Biochemist: The target is a DUF1349 domain-containing protein from Hymenobacter.

Target sequence: MKIPPYLLPLALLTACTPDSATTASAPEAATATPTTAAKDAAPLAVPGEPCNVQFGNLTFTRSLNGAAQHATVDKGVLTLRAEAKSDNFNDPDGKLTNQSAPVLLTQVDNTKPFTLTARVAPQFLETYDAGVLYVYLRPDWWQKFCFERDERARTRVVSVRTIGTSDDNDHDLVTAKQVYLKISSDAKTIGFYHSLDGKQWELARLYKNDYPATIWLGLSSQAPVGNGMSTRFDNCTLTQTSIADFRLGQ

Starting minibinder: DDEFLTDEEYAARQERMGERTLDFLDQYLAERGVDEAYLNDPANKQRFHREFIAYLAEKRDNGENLYD

Folding the sequences together gives this model.
């Protein structure tokens, strides 16, 4: 006869109401200061490979996933090709991670304000094709702002924030074949905005700016499903100034 | 990438491609026994994106024309 010994353990388990309020967990959490200090002191990996792509008033100096080899600049237009199955998305369940999108990056001093604006015209050859603006630090910490063809064949703006895993949001439909996208920061807040005319702006998202002092801004294309596509960018500017009104985007 | 379309030509292409896109979406939903409420629920969004990307990629890899 096998008598389970867990009658005693069960009584002990139910009688022991652990004081979960021992949330004084932590000297380990308090020593997160070494982790924080290590993040601040840790060498920031320089993303991608060196390049020299001049466009508008900025120079892209880093290339993710061959972006510089797939970019051309002619008569004020940057054309960036994304190859088949390219995307950046860290699946929340951790099973699949796609970090293959081509991205052109330029370094920015994040202790100061910044504003990146571009007009974006993706080819939209397949579902989830997009032209994209980036705030980028590393493969598990970035944000993208997309002009994207969705699963219902509509074109719209989309935001994705990745801190470990990706969290995406659909925003306004934009039926025009091009749209202005803007990312602006006053060093404390990052705002994502879109506009049909580059003059009147619509807010998509506001974020806290928790990035370190050195970050990267960029342009990208993505073709998550299709055989590849190109995005055309023009009217691209980067300044170390912010917009005045983060609700109005201007 | 090798053509500049007029606004009218662009719209016509997008409509043609859109019809096929909607057919695949309807097929996906039917195969899973779900409806539009599934897509409109934010709790499903990230799982749907992953699964639908894989669904379309598999259809393409198996030789089904996404635009036929």
């Amino acid at each position: 006869m096998k008598i389970p010994p867990y009658l005693l353990p069960l009584a002990l388990l139910t009688a022991c109401t652990p004081d979960s309020a021992t949330t004084a967990s932590a000297p380990e959490a308090a020593t997160a200061t070494p982790t924080t200090a290590a993040k601040d002191a840790a060498p920031l990996a320089v993303p991608g490979e060196p390049c020299n792509v001049q466009f508008g008033n900025l120079t892209f100096t880093r290339s993710l996933n061959g972006a510089a080899q797939h970019a051309t600049v002619d008569k004020g237009v940057l054309t960036l090709r994304a190859e088949a199955k390219s995307d950046n998305f860290n699946d929340p369940d951790g099973k699949l991670t796609n970090q293959s999108a081509p991205v052109l990056l330029t370094q920015v001093d994040n202790t100061k304000p910044f504003t990146l604006t571009a007009r974006v015209a993706p080819q939209f050859l397949e579902t989830y094709d997009a032209g994209v603006l980036y705030v980028y630090l590393r493969p598990d910490w970035w944000q993208k702002f997309c002009f994207e063809r969705d699963e219902r064949a509509r074109t719209r703006v989309v935001s994705v924030r990745t801190i470990g895993t990706s969290d995406d949001n659909d925003h306004d439909l934009v039926t025009a074949k091009q749209v202005y996208l803007k990312i602006s920061s006053d060093a404390k807040t990052i705002g994502f905005y879109h506009s049909l005319d580059g003059k009147q702006w619509e807010l998509a998202r506001l974020y806290k700016n928790d990035y370190p002092a050195t970050i990267w801004l960029g342009l990208s294309s993505q073709a998550p499903v299709g055989n590849g596509m190109s995005t055309r960018f023009d009217n691209c500017t980067l300044t170390q100034t912010s917009i005045a009104d983060f609700r109005l985007g201007q | 990438d090798d053509e500049f379309l007029t606004d009218e030509e662009y719209a016509a292409r997008q409509e043609r491609m859109g019809e096929r896109t909607l057919d695949f979406l309807d097929q996906y939903l039917a195969e899973r026994g779900v409806d539009e409420a599934y897509l409109n629920d934010p709790a499903n969004k990230q799982r749907f994106h992953r699964e639908f990307i894989a669904y379309l990629a598999e259809k393409r890899d198996n030789g089904e024309n996404l635009y036929d």

Structural biologist: All structures and outcomes here come from computed predictions of the interface, not from measurements.

Biochemist: I'm worried L25K+H49R might wreck binding. Should I be?

Structural biologist: No, predicted binding stays about the same. On binder helix 3, R49 keeps the histidine's contact with target Y128 and trades a hydrogen bond to D168 for a salt bridge to D87, though it sits near the target's positive K144. On helix 1, position 25 moves from target E151 to R152. The starting design remains the running best.

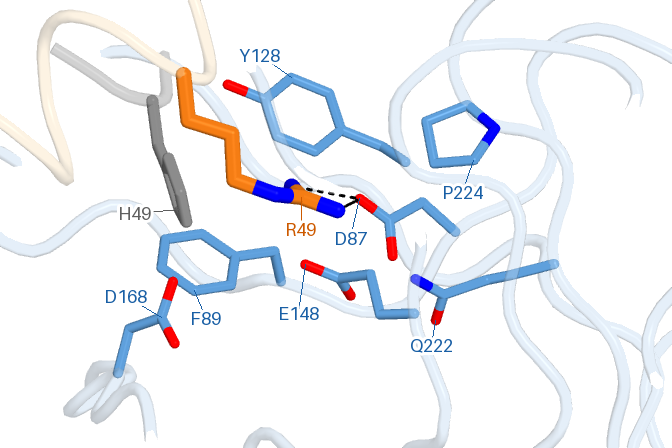
H49R near target D87, Y128 and D168, with the old side chain gray, the new one orange and target residues blue. In every panel, a dashed line is a polar contact in that particular model; the text goes by what most predictions agree on, which may be fewer bonds.

Biochemist: Does F52A weaken or strengthen binding?

Structural biologist: It is predicted to weaken it. F52, on helix 3, rests against target Y128 and E151. The alanine variant cannot be placed reliably, so I can only infer that the ring helps seat the helix.

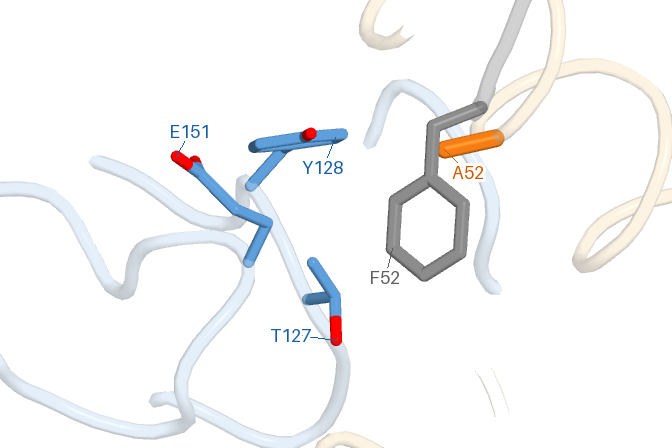
F52A with target T127, Y128 and E151.

Biochemist: Can you tell me how binding shifts, if at all, with G18F?

Structural biologist: It shifts downward in the prediction. G18, on helix 1, only grazes target R149 and A153. The phenylalanine reaches target L10, the binder repositions, and helix 1 loses packing against target E151, R152 and A153. The original fit may leave no room for a ring.

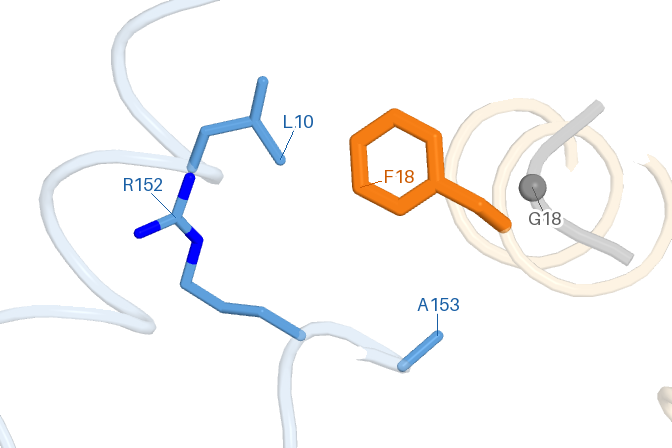
G18F near target L10, R152 and A153, with the old binder overlaid on the new pose.

Biochemist: Does F48A hurt binding?

Structural biologist: Yes, it is expected to. F48, on helix 3, lies against target E151, and with alanine no dependable binding arrangement emerges. F48 and F52 are a helical turn apart, so they plausibly form one supporting surface.

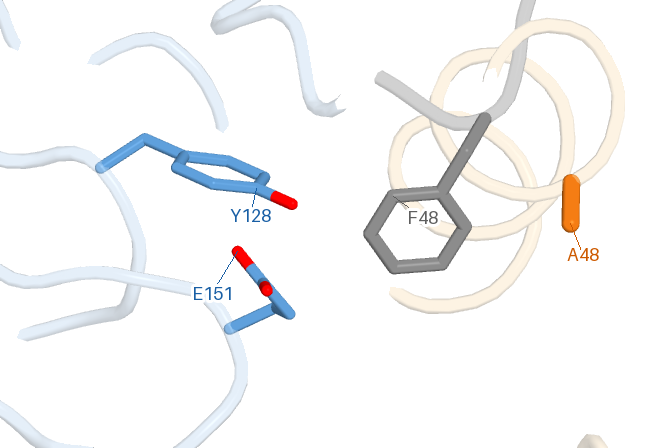
F48A with target Y128 and E151.

Biochemist: How does M17L alter recognition of the target?

Structural biologist: Predicted recognition improves, making this the running best. On helix 1, both residues touch target L125 and hydrogen-bond through their backbone to R149. Elsewhere, binder N40 gains a hydrogen bond to target R152, while binder L25 loses its packing on E151. The contacts don't clearly explain the gain, though the less flexible leucine may be easier to hold in place.

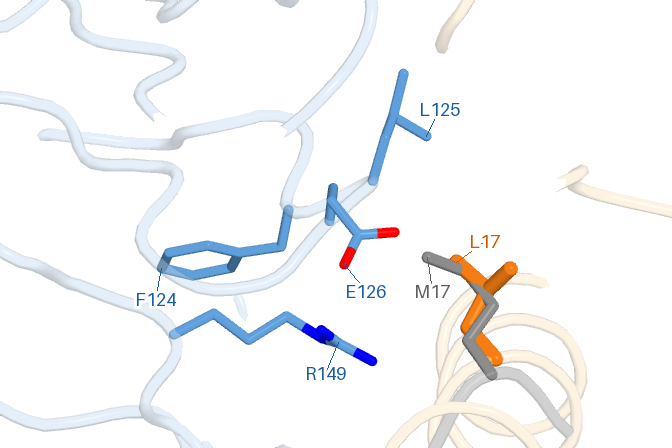
M17L beside target F124, L125, E126 and R149.

Biochemist: Should I worry that adding H49R alone might wreck binding?

Structural biologist: No, it is predicted to enhance it. In the running best, H49 simply rests on target Y128. Arginine keeps that contact and, as the pose shifts, forms salt bridges with target D87 and D168, which probably outweigh repulsion from nearby K144. Its earlier neutral result could reflect either the presence of L25K or the absence of M17L. The running best is now M17L+H49R.

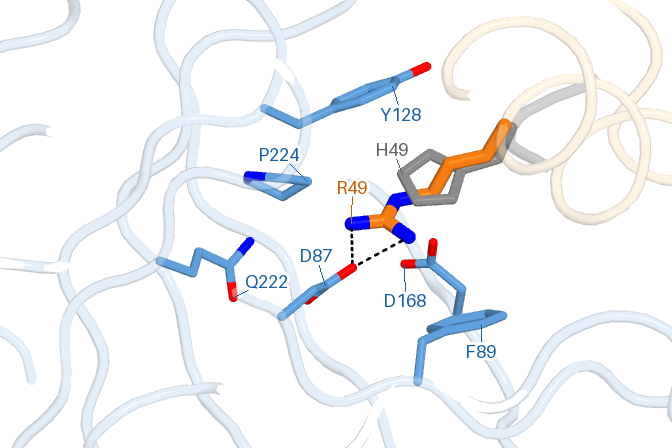
H49R among target D87, F89, Y128 and D168, with the old binder overlaid on the new pose.

Biochemist: Does R13K+L25I weaken or strengthen binding?

Structural biologist: It weakens predicted binding greatly. Both sit on helix 1. R13 hydrogen-bonds to the backbone of target Q123 and touches L125, whereas the shorter lysine finds no lasting partner. I25 packs more closely on target E151 and R152, but the binder moves and its D7 loses a salt bridge to target K177. Neither substitution can be blamed alone.

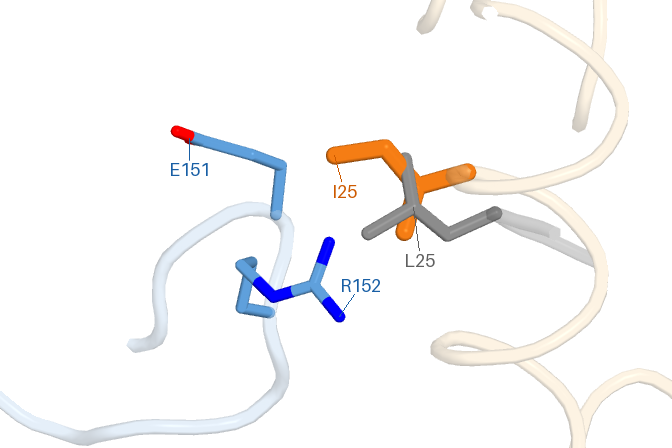
L25I beside target E151 and R152.

Biochemist: How does binding shift, if at all, with Y10W+L25M?

Structural biologist: Modelled binding shifts sharply downward. On helix 1, W10 leans on target K177 as the tyrosine does, and M25 packs against target E151 and R152, which leucine only brushes. Binder L39 and K45 lose packing on target R152 and D168, respectively, but other contacts form, so the size of the drop is unexplained.

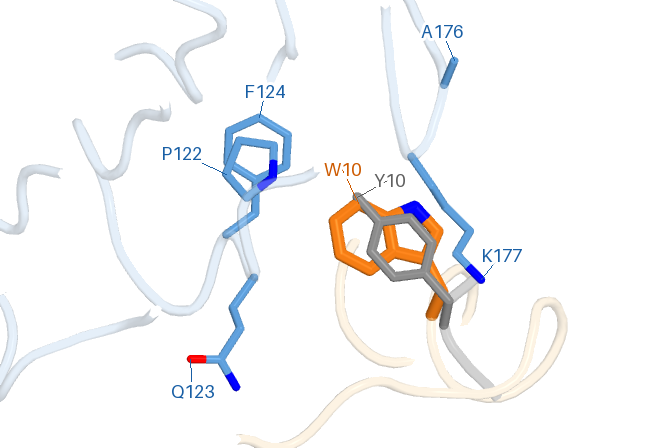
Y10W near target Q123, F124, A176 and K177.

Biochemist: Does L56R+A57H hurt binding?

Structural biologist: No, it is predicted to help. On helix 3, L56 touches target T127 and V225, while arginine keeps V225 and forms a salt bridge with E126. A57 has no stable contact, but histidine reaches target K85 and hydrogen-bonds to the backbone of P224. The pose also shifts, and the credit belongs to the pair. Both join M17L+H49R in the running best.

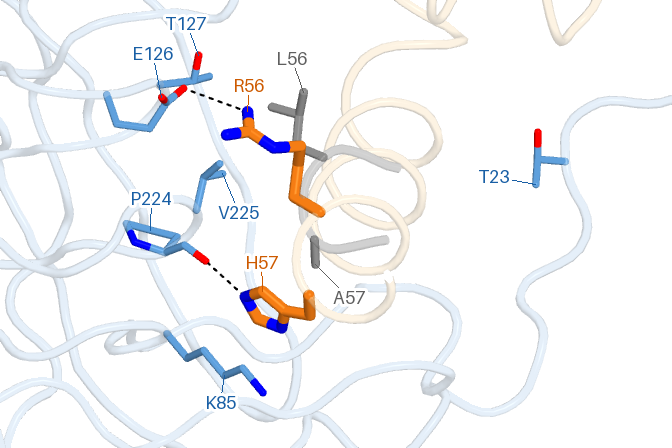
L56R+A57H with target K85, E126, T127, P224 and V225.

Biochemist: How does D2Q+R56V alter recognition?

Structural biologist: Predicted recognition is essentially unchanged, so the running best stands. In the binder's opening loop, Q2 still touches target Q123 but lacks the aspartate's hydrogen bond. V56 keeps target V225 and gives up the E126 salt bridge. That suggests the bridge is dispensable, although the two substitutions could offset each other.

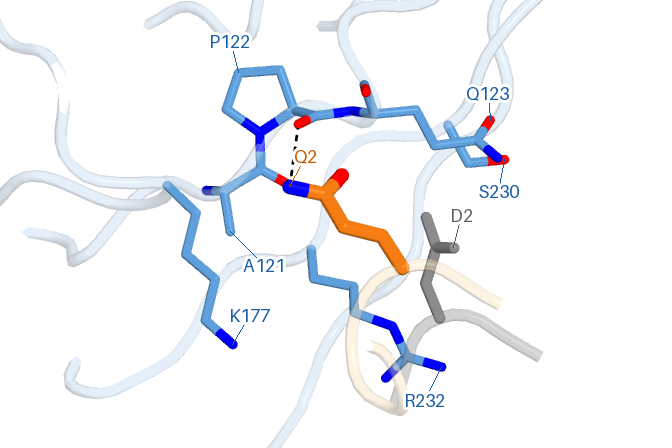
D2Q near target Q123, K177 and R232.

Biochemist: I'm worried Q14Y might wreck binding. Should I be?

Structural biologist: Yes, binding is predicted to be far worse. Q14, on helix 1, hydrogen-bonds to the backbone of target F124. Tyrosine bonds instead to the backbone of target A153 and T155, while binder F52 and Y67 lose packing around target E126, T127 and V225. The larger side chain may disturb the fit well beyond its own site.

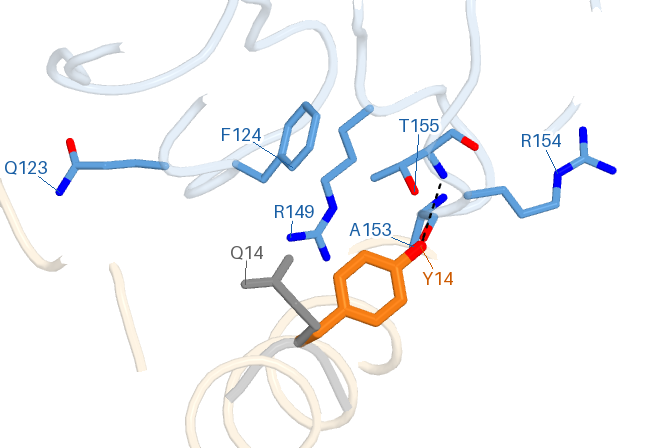
Q14Y among target F124, R149, A153 and T155.

Biochemist: Does R13W+D61S weaken or strengthen binding?

Structural biologist: It weakens computed binding severely. W13 lies on target L125 and hydrogen-bonds to the backbone of F124 instead of Q123. On helix 3, S61 loses the aspartate's salt bridge to target K85. Binder L39 and N40 also let go of target R152. Both variants replacing R13 fare badly, which hints that it matters, but each carries a second substitution.

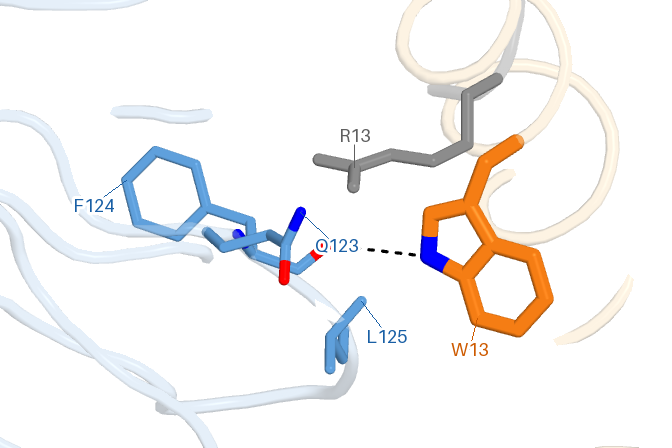
R13W beside target Q123, F124 and L125.

Biochemist: Could you tell me how binding shifts, if at all, with L5E+Y67N?

Structural biologist: It doesn't shift appreciably in the prediction, and neither loop substitution is kept. Binder position 5 holds target K177 through its backbone, which glutamate can do as well as leucine. N67 largely loses the tyrosine's hold on target E126. Either that matters little, or new contacts compensate, such as binder Q14 bonding to target R149.

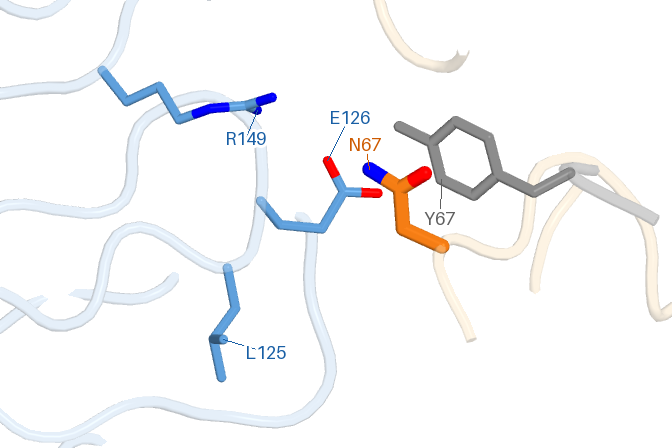
Y67N near target L125, E126 and R149, with the old binder overlaid on the new pose.

Biochemist: Does L22Y hurt binding?

Structural biologist: Yes, predicted binding suffers. Both side chains reach from helix 1 to target R152, and target V225 exchanges a contact with binder F52 for one with H57. Those changes offer no clear explanation, though tyrosine may be too bulky here.

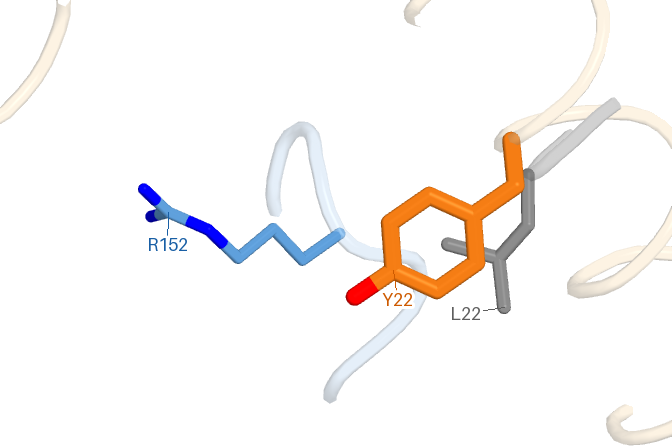
L22Y beside target R152.

Biochemist: How does R56N+H57D alter recognition?

Structural biologist: Predicted recognition worsens. N56 keeps target V225 but loses the E126 salt bridge. D57 still touches target K85, without forming a salt bridge, and loses the hydrogen bond to the P224 backbone. Since the valine variant tolerates losing the E126 bridge, I suspect position 57, where a charged aspartate cannot donate a hydrogen bond as histidine can. Neither substitution is isolated, though.

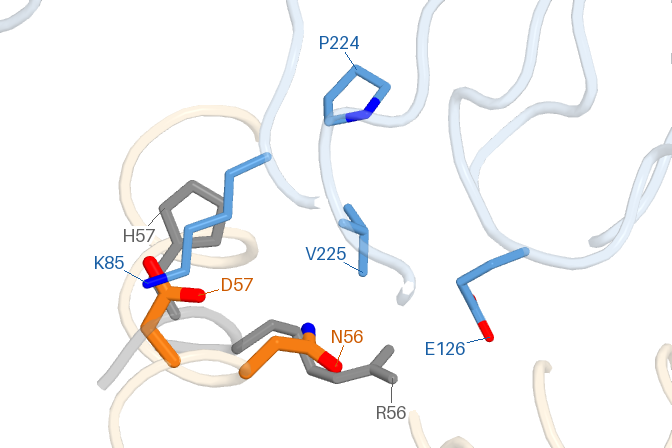
R56N+H57D with target K85, E126, P224 and V225.

Biochemist: Which design is best overall?

Structural biologist: The one carrying M17L+H49R+L56R+A57H. It has a confidently modelled interface and is predicted to bind far better than the start.

Final sequence: DDEFLTDEEYAARQERLGERTLDFLDQYLAERGVDEAYLNDPANKQRFRREFIAYRHEKRDNGENLYD

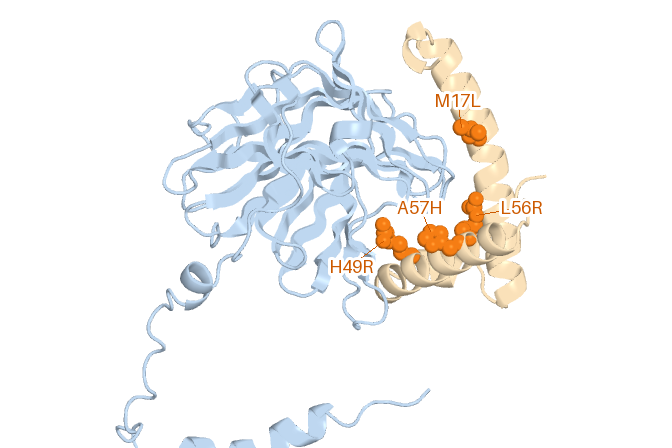
The final complex, with the target pale blue, the binder pale orange and the side chains from M17L+H49R+L56R+A57H as orange spheres.

Biochemist: So what does this target want from a binder?

Structural biologist: The predictions favor a helix 3 that combines large nonpolar side chains with well-placed charges. Binder F48 and F52 supply rings against target E151, T127 and V225. Binder K45, R49 and R50 meet the target's acidic D87, D91, D93, D168 and D170, with direct support for arginine at 49. Farther along, arginine or valine at 56 can cover target V225, histidine seems to suit 57 by bonding to the target backbone, and binder D61 pairs with target K85.

On helix 1, they favor leucine at 17 and 22, against target L125 and R152, and glutamine at 14, bonded to the target backbone. Keeping binder R13 and Y10 also looks prudent, though that evidence comes from paired substitutions.

They disfavor trimming either phenylalanine to alanine, putting bulky aromatics at 14, 18 or 22, and combining asparagine at 56 with aspartate at 57. Loop positions 2, 5 and 67 appear more forgiving.